Side-chain replacements in a minibinder against an actinomycete SRPBCC family protein

The starting design was an 84-residue minibinder with four helices, all contributing to a site formed by a short target helix and its neighboring loops and strands.

Starting binder: SEEEERDVEEMRRFAERMGVPLTPADNPRMRAVVDFLARLEPDIPAEEMSLAEIHRRLENMTDEDYEAYQEEMEEAGEAIEAAQ

Target, possibly one domain of the protein: MGVTAVEVRRVIAGDPRQVYELIADVTRMSEWSPESAGAEWISGAPGAVGSTFRGHNRRAWARWSTTCTVIAADPGRRFAFVVEDGGIAGRPGATWEFEIFARPGGCEVVERTVDSRSRFYRSLTWVTTGVQRRSARNRQTMQQTLAALAYFVENDHGH

Co-folded model of the target and the binder:
């Protein structure tokens, strides 16, 4: 029982490839994710599997940064990354994944996060970094991310 | 166990790289952890609880106790943040 998984989904009236390109551009993450304060690419070809980026985050008065590695990059279909700061070096932390399924008139985006770290690692990561993520909070912020993405796509050009 | 020993050593090295003490005297988050664990199973005083003992207790407690633990640690984290 060491796995925490949260999944949200939303139908978006927009082209799957357009939606993918928005999601995969981590430098725009703060436009959709309520806890993001920005992000920048560090190494590798931006958006490619194996590339890394640094995400900047905020919650109330807390600020922190994480290093993430892209683990899937399938245009129009799937973008995923692992948060390296969420665990000890050489072990994956939480994964974040967006899957995009073509639908009549648009697509359905599924956002998923999985934390398979042990109770010990999750607790001591908080002890050392001060960063806490709970399933209810993740669900709320993930829903807000998809809603912001949908709003942008559907009100910018999606009519 | 070998897994326990590896996990403990890896966390000790991580804390060293981050420059963060893992003693309850110097780390209020660790204080919260060991205080909870000592209340739940009072065999070992909080000040004497090793990382190996913390590992065993966290991994072996019931899901219900772990949920209570998580709730208390979130409250502790918010209190620590508010005090800064």
């Amino acid at each position: 029982m060491g796995v925490t998984a949260v999944e949200v989904r939303r139908v978006i009236a927009g082209d799957p490839r357009q939606v993918y390109e928005l999601i995969a551009d981590v430098t725009r993450m703060s436009e959709w994710s309520p806890e993001s304060a920005g992000a920048e690419w560090i190494s590798g070809a931006p958006g490619a599997v194996g590339s890394t980026f640094r995400g900047h985050n905020r919650r109330a008065w807390a600020r922190w940064s994480t290093t993430c590695t892209v683990i899937a990059a399938d245009p129009g279909r799937r973008f995923a990354f692992v948060v390296e700061d969420g665990g000890i070096a050489g072990r994956p932390g939480a994964t974040w994944e967006f899957e995009i399924f073509a639908r009549p008139g648009g697509c359905e985006v599924v956002e998923r996060t999985v934390d398979s770290r042990s109770r010990f690692y999750r607790s001591l990561t908080w002890v050392t970094t001060g960063v806490q993520r709970r399933s209810a909070r993740n669900r709320q912020t993930m829903q807000q991310t998809l809603a912001a993405l949908a709003y942008f796509v559907e009100n910018d050009h999606g009519h | 166990s070998e897994e326990e020993e590896r996990d403990v050593e890896e966390m000790r090295r991580f804390a060293e790289r981050m420059g963060v003490p893992l003693t309850p005297a110097d780390n209020p988050r660790m204080r919260a952890v060991v205080d909870f664990l000592a209340r739940l199973e009072p065999d070992i005083p909080a000040e004497e609880m090793s990382l190996a003992e913390i590992h065993r207790r966290l991994e072996n407690m019931t899901d219900e106790d772990y949920e209570a633990y998580q709730e208390e640690m979130e409250e502790a984290g918010e209190a620590i943040e508010a005090a800064q």

Binder helices 1 and 3 met at target F120, helix 2 lay against target W126 and V127, and helix 4 formed salt bridges with target R119 and R134. All structures were computed, so every effect on binding is a prediction, not a measurement. Each variant was built from and compared with the best design so far, called the working design. Replaced residues always belong to the binder.

Variant 1 carried E74->L/E81->L in helix 4, where E74 had formed a salt bridge with target R134 and E81 had touched target W61. Predicted affinity was essentially unchanged, and the starting design was retained. L74 lay against target R59, Q132 and R134, and L81 against target W61 and A62, so added surface contact may have offset the lost charge pair.

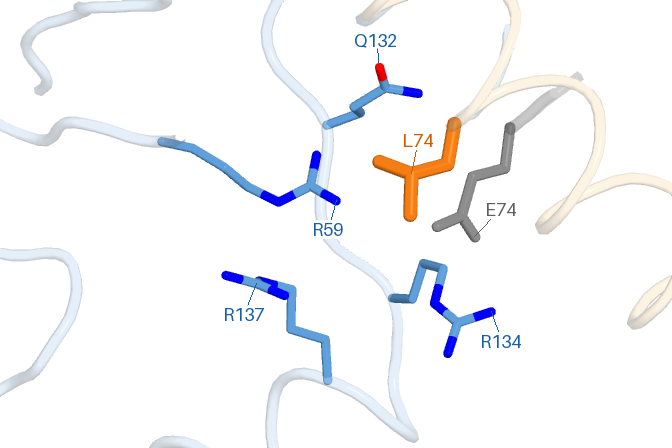
E74->L beside target R59, Q132, R134 and R137, with the old side chain gray, the new one orange and target residues blue. Each close-up shows one of several predicted models, with close polar atoms joined by dashes; the description keeps to bonds found in a majority of the models.

Variant 2 made R6->E/M11->A in helix 1. R6 had sat near the like charge of target R91, and M11 against target I88, F120, Y121 and L124. The pair was predicted to be harmless but brought no gain, and was not kept. E6 found no stable partner, while A11 reached only target F120 and L124. Relief of repulsion perhaps balanced the reduced packing.

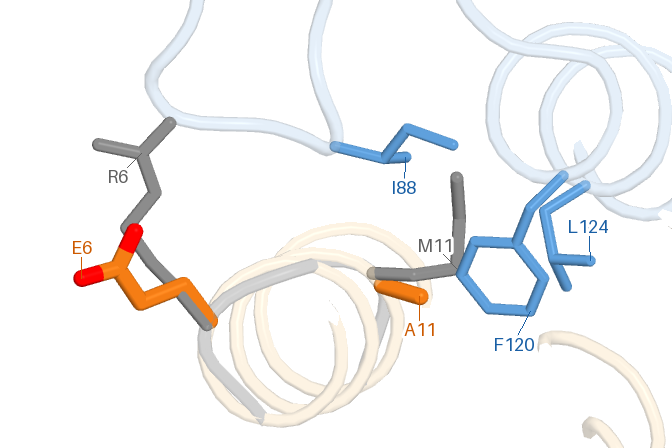
M11->A/R6->E near target I88, F120 and L124, with the old binder superposed on the new pose.

Variant 3, M11->F/T62->Q, changed the same methionine and a loop residue that grazed target R119. It was predicted to bind about as well as the working design, which stood. F11 preserved the methionine's contacts except target Y121, and Q62 remained peripheral. Position 11 seemed tolerant of size.

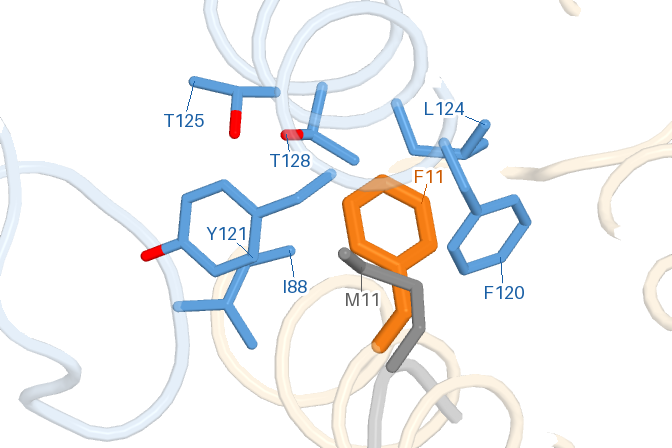
M11->F among target I88, F120, Y121 and L124.

Variant 4 introduced E10->A/M18->Q in helix 1. E10 had touched target I88 and paired with target R91, whereas M18 had no lasting contact. Predicted affinity was much higher, and this became the working design. A10 rested on target Y121, while Q18 met target W64 and T128 and hydrogen-bonded to the target S65 backbone. Binder E3 now paired with target R91. A small side chain and a new amide anchor plausibly reseated the helix, although their contributions could not be separated.

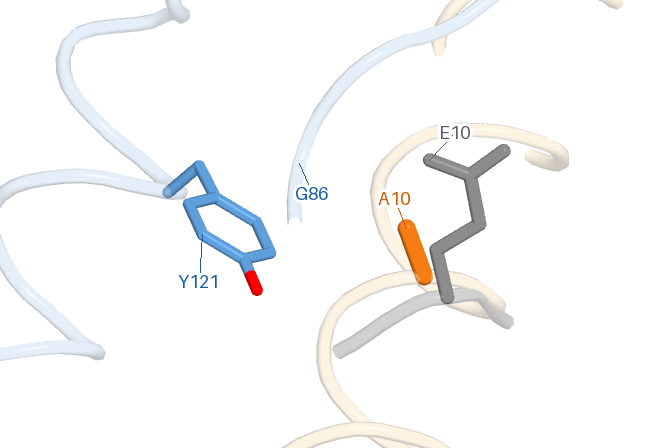
E10->A near target G86 and Y121, with the old binder superposed on the new pose.

Variant 5 was M30->F/H55->Y. M30 in helix 2 had contacted target L124 and V127, and H55 in helix 3 target F120. It was predicted to bind far worse and was discarded. Both new rings kept those partners, but binder E3 and R6 left target I88, and A10 left target Y121. The added bulk may have shifted the binder.

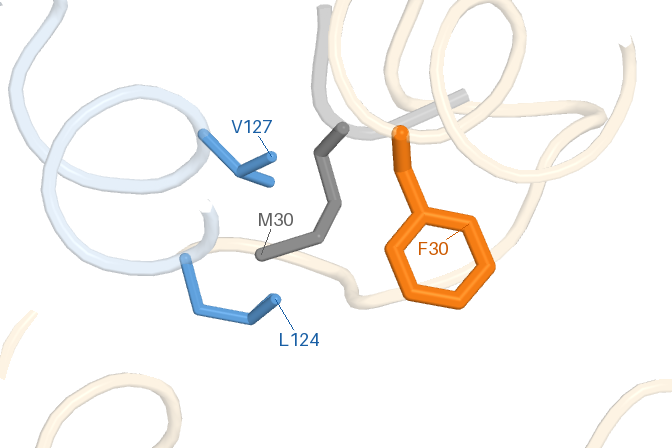
M30->F beside target L124 and V127.

In variant 6, L22->K/E71->D, the loop leucine had only brushed target V127 and T128, and the helix 4 glutamate had lacked a stable partner. The pair was predicted to be helpful and entered the working design. D71 formed a salt bridge with target R134, K22 made no persistent contact, and binder R29 gained a hydrogen bond to the target V127 backbone. The shorter acid may have placed its charge better, though an exposed lysine could also have contributed.

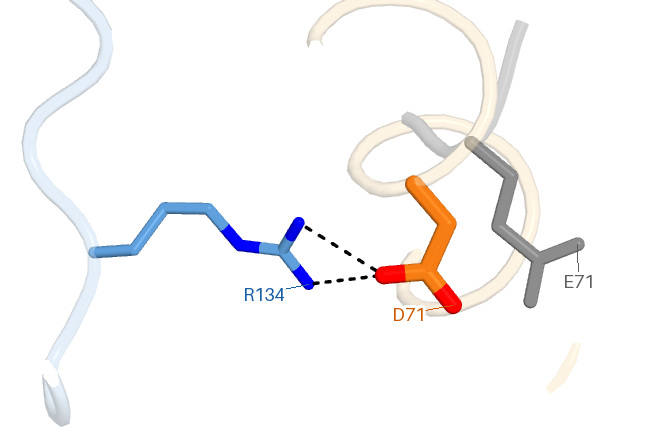
E71->D beside target R134.

Variant 7 carried Q70->D/M73->S in helix 4. Q70 had lain against target Q132 and R134, hydrogen-bonding to them through its backbone, and M73 had covered target W126. It scored far below the working design in the prediction and was dropped. No reliable binding arrangement emerged, so new contacts could not be assigned. Short polar side chains probably removed needed packing.

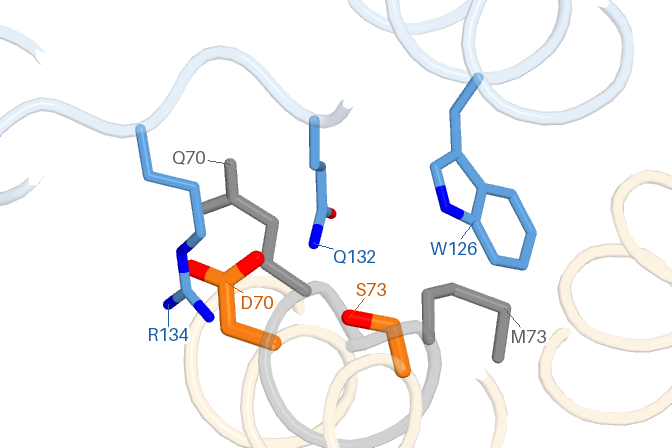
Q70->D/M73->S near target W126, Q132 and R134, with the variant superposed on the earlier pose.

Variant 8 made R29->L/L51->I. R29 in helix 2 had spanned target W61, W126, V127 and G130 and bonded to the V127 backbone; L51 in helix 3 had touched target F120. Predicted affinity was lower, leaving the working design unchanged. I51 still met target F120, but L29 reached only target W126 and V127. Leucine's shorter reach and lack of a side-chain hydrogen-bond donor offered a likely explanation.

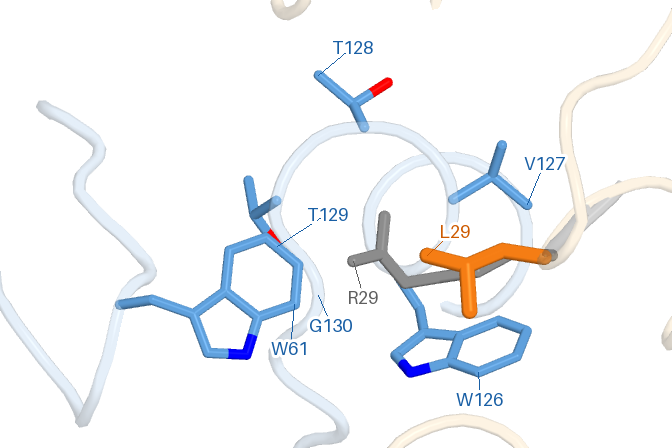
R29->L near target W61, W126, V127 and G130.

Variant 9 combined D7->M/Y66->D. D7 in helix 1 had paired with target R91, hydrogen-bonded to target S118 and touched target F120, while Y66 in helix 4 had rested on target R119. The combination was predicted to be harmful and was set aside. M7 touched the same residues and target I88 without the polar bonds, and D66 paired with target R119. That new salt bridge apparently could not repay the loss of D7's bonds, the tyrosine ring, or both.

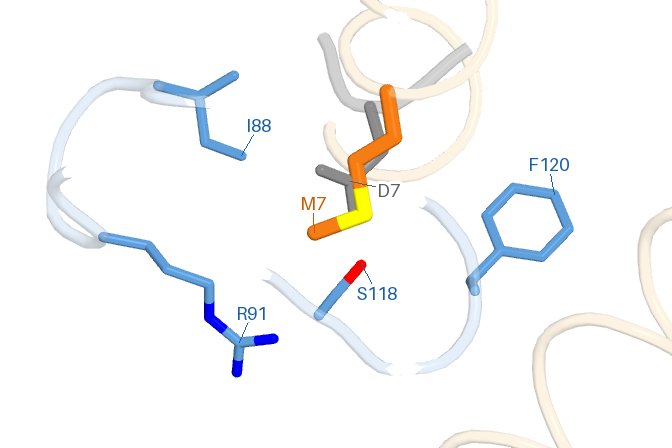
D7->M among target I88, R91, S118 and F120.

Variant 10, R17->S/M30->I, replaced a helix 1 arginine paired with target D85 and the methionine lying on target L124 and V127. Predicted affinity fell sharply, and neither replacement was kept. S17 had no lasting partner, and I30 retained only target V127. The missing salt bridge or a poorer fit of branched isoleucine could have been responsible.

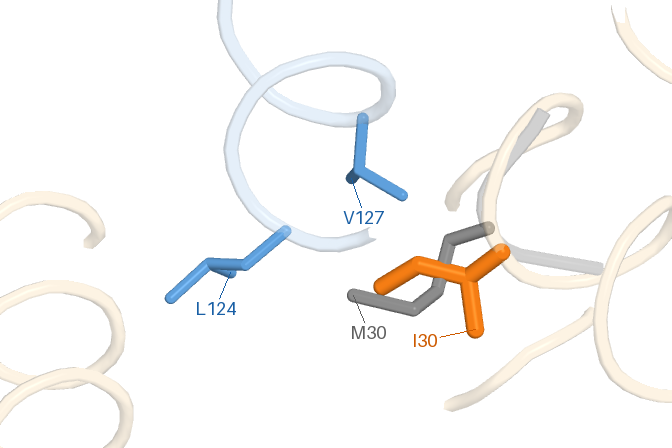
M30->I beside target L124 and V127.

Variant 11 was R29->S/Y66->Q, at the arginine spanning target W61 and the W126 region and the tyrosine on target R119. It was predicted to bind much worse and was rejected. Q66 hydrogen-bonded to target R119, but S29, like L29, lost target W61, G130 and the V127 backbone bond. This again suggested a need for arginine, although the tyrosine was also gone.

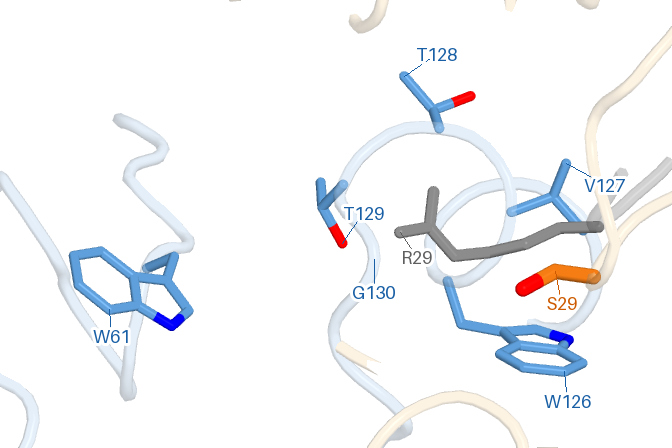
R29->S near target W61, W126, V127 and G130.

Variant 12 introduced D7->E/M73->R, changing the partner of target R91, S118 and F120 and the residue covering target W126. Its predicted affinity was lower, so it was not adopted. E7 preserved the aspartate's interactions, and R73 kept target W126 while adding hydrogen bonds to target S123 and Q132. Binder M11 left target F120 and F14 left target Y121, but the contacts gave no clear explanation.

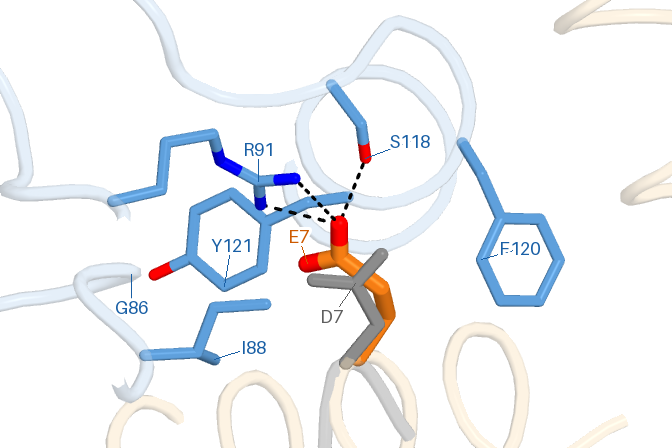
D7->E near target R91, S118 and F120.

Variant 13 carried R29->Y/D71->E, at the residues bonded to the target V127 backbone and paired with target R134, respectively. The pair was predicted to be strongly harmful and was discarded. Y29 bonded to the target G130 backbone instead and lost target W61, while E71 made no stable contact. The result was consistent with preferences for arginine at 29 and the shorter acid at 71.

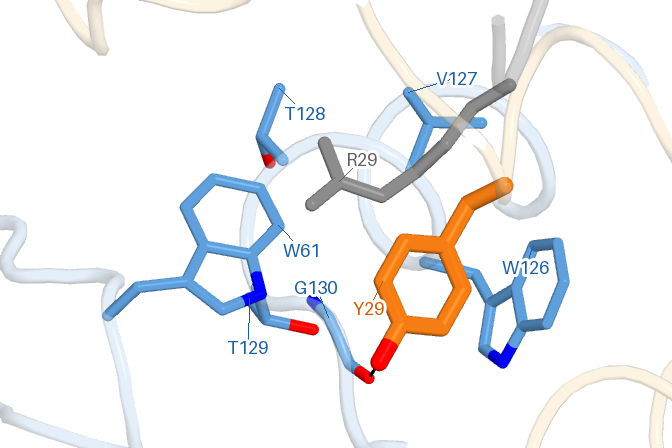
R29->Y near target W61, W126, V127 and G130.

Variant 14 made Q18->Y/E67->M. Q18 had touched target W64 and bonded to the target S65 backbone; E67 in helix 4 had skimmed target R134. It was predicted to bind worse and was not retained. Y18 kept the bond but lost target W64, and M67 stayed marginal. Binder E3 lost its salt bridge to target R91, and D7 and V8 left target F120, suggesting that the ring displaced helix 1.

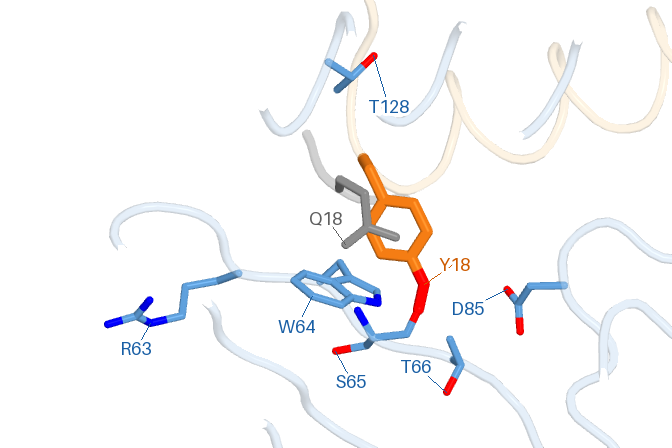
Q18->Y near target W64, S65 and T128.

In variant 15, E59->A/D71->Y, E59 in helix 3 had touched target S118 and R119 and hydrogen-bonded to the backbone of target R119 and F120; D71 had paired with target R134. Predicted affinity was far lower, and the working design stood. A59 hardly reached target R119, and Y71 found no partner. E59 probably capped the start of the target helix, where backbone NH groups favor a carboxylate, but both acids were lost together.

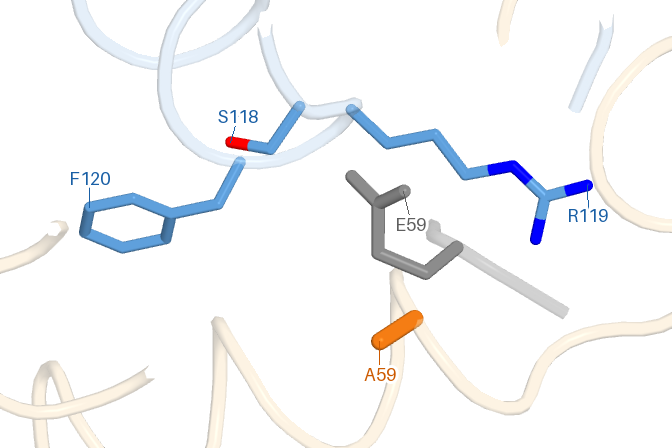
E59->A near target S118, R119 and F120.

Variant 16 was M30->F/H55->F, at the residues touching target L124 and V127, and target F120, respectively. It too was predicted to bind far worse and was dropped. The contacts were preserved and did not explain the loss. As in variant 5, crowding by one or both rings was possible.

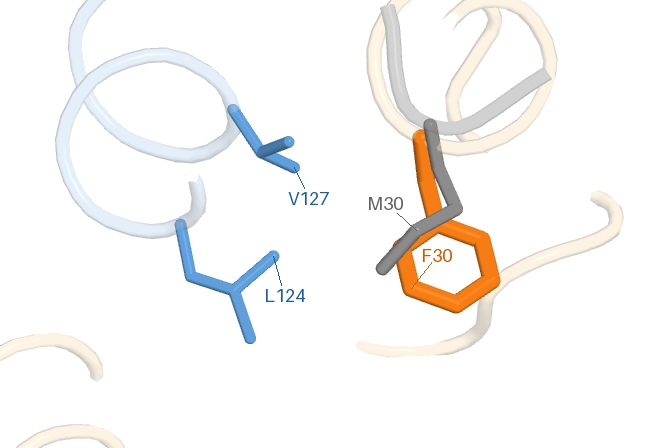
M30->F against target L124 and V127.

Variant 17 combined L58->A/Y69->I. L58 in helix 3 had contacted target F120 and bonded through its backbone to target R119; Y69 in helix 4 had touched and hydrogen-bonded to target S123. The predicted harm was large, and the variant was rejected. A58 merely grazed target S123 and W126, and I69 had no stable contact. Losing both hydrophobic cover and a hydroxyl probably loosened the middle of the interface.

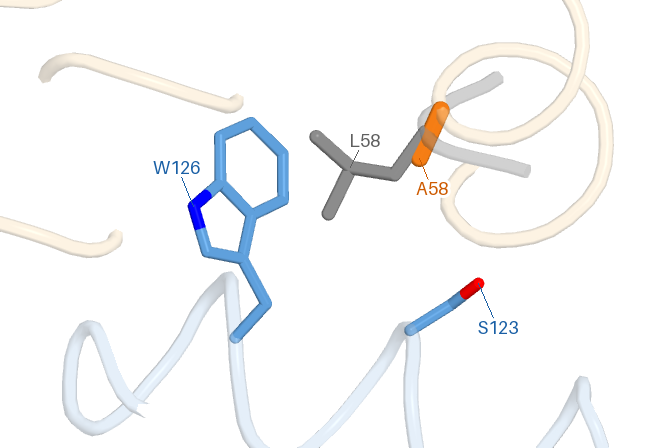
L58->A near target S123 and W126, with the old binder superposed on the new pose.

Variant 18 returned to R6->E/M11->A, with R6 now touching target I88 and M11 touching target F120 and L124. It was predicted to bind better and became the working design. E6 kept target I88 and added a hydrogen bond to the target A89 backbone, while A11 touched only target L124. The pair had been neutral in variant 2, so its benefit apparently depended on the intervening replacements, perhaps through a reseated helix 1.

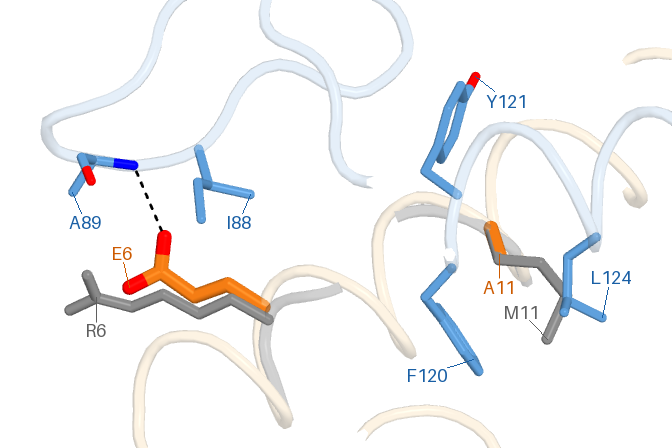
M11->A/R6->E near target I88, A89, F120 and L124.

Variant 18 was the best design overall. It carried R6->E/E10->A/M11->A/M18->Q/L22->K/E71->D and was predicted to bind far better than the start, with a confidently modeled interface.

Final binder: SEEEEEDVEAARRFAERQGVPKTPADNPRMRAVVDFLARLEPDIPAEEMSLAEIHRRLENMTDEDYEAYQDEMEEAGEAIEAAQ

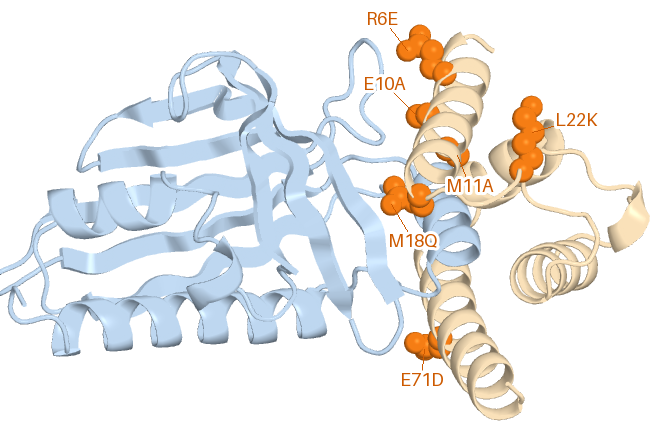
The final complex, with the target pale blue, the binder pale orange and side chains differing from the start as orange spheres.

For this target, the predictions favored hydrophobic cover of an exposed helix, bordered by well-placed polar groups, although paired replacements left individual contributions uncertain. Binder V8, L51, I54, H55 and L58 surrounded target F120, while M30 and M73 covered target V127 and W126. Binder F14 lay between the target helix and target W64, with small side chains favored at nearby positions 10 and 11. Acids suited binder positions 3 and 7 opposite target R91, 63 opposite target R119, and 71, preferably aspartate, opposite target R134; binder R17 complemented target D85. Binder E6, Q18, R29 and E59 bonded to the target backbone, and binder Y69 to target S123. The predictions argued against replacing binder R29, placing larger rings at 30 and 55 together, shortening 70 and 73 together, or giving up established polar bonds for nonpolar contact at 7, 59 or 71.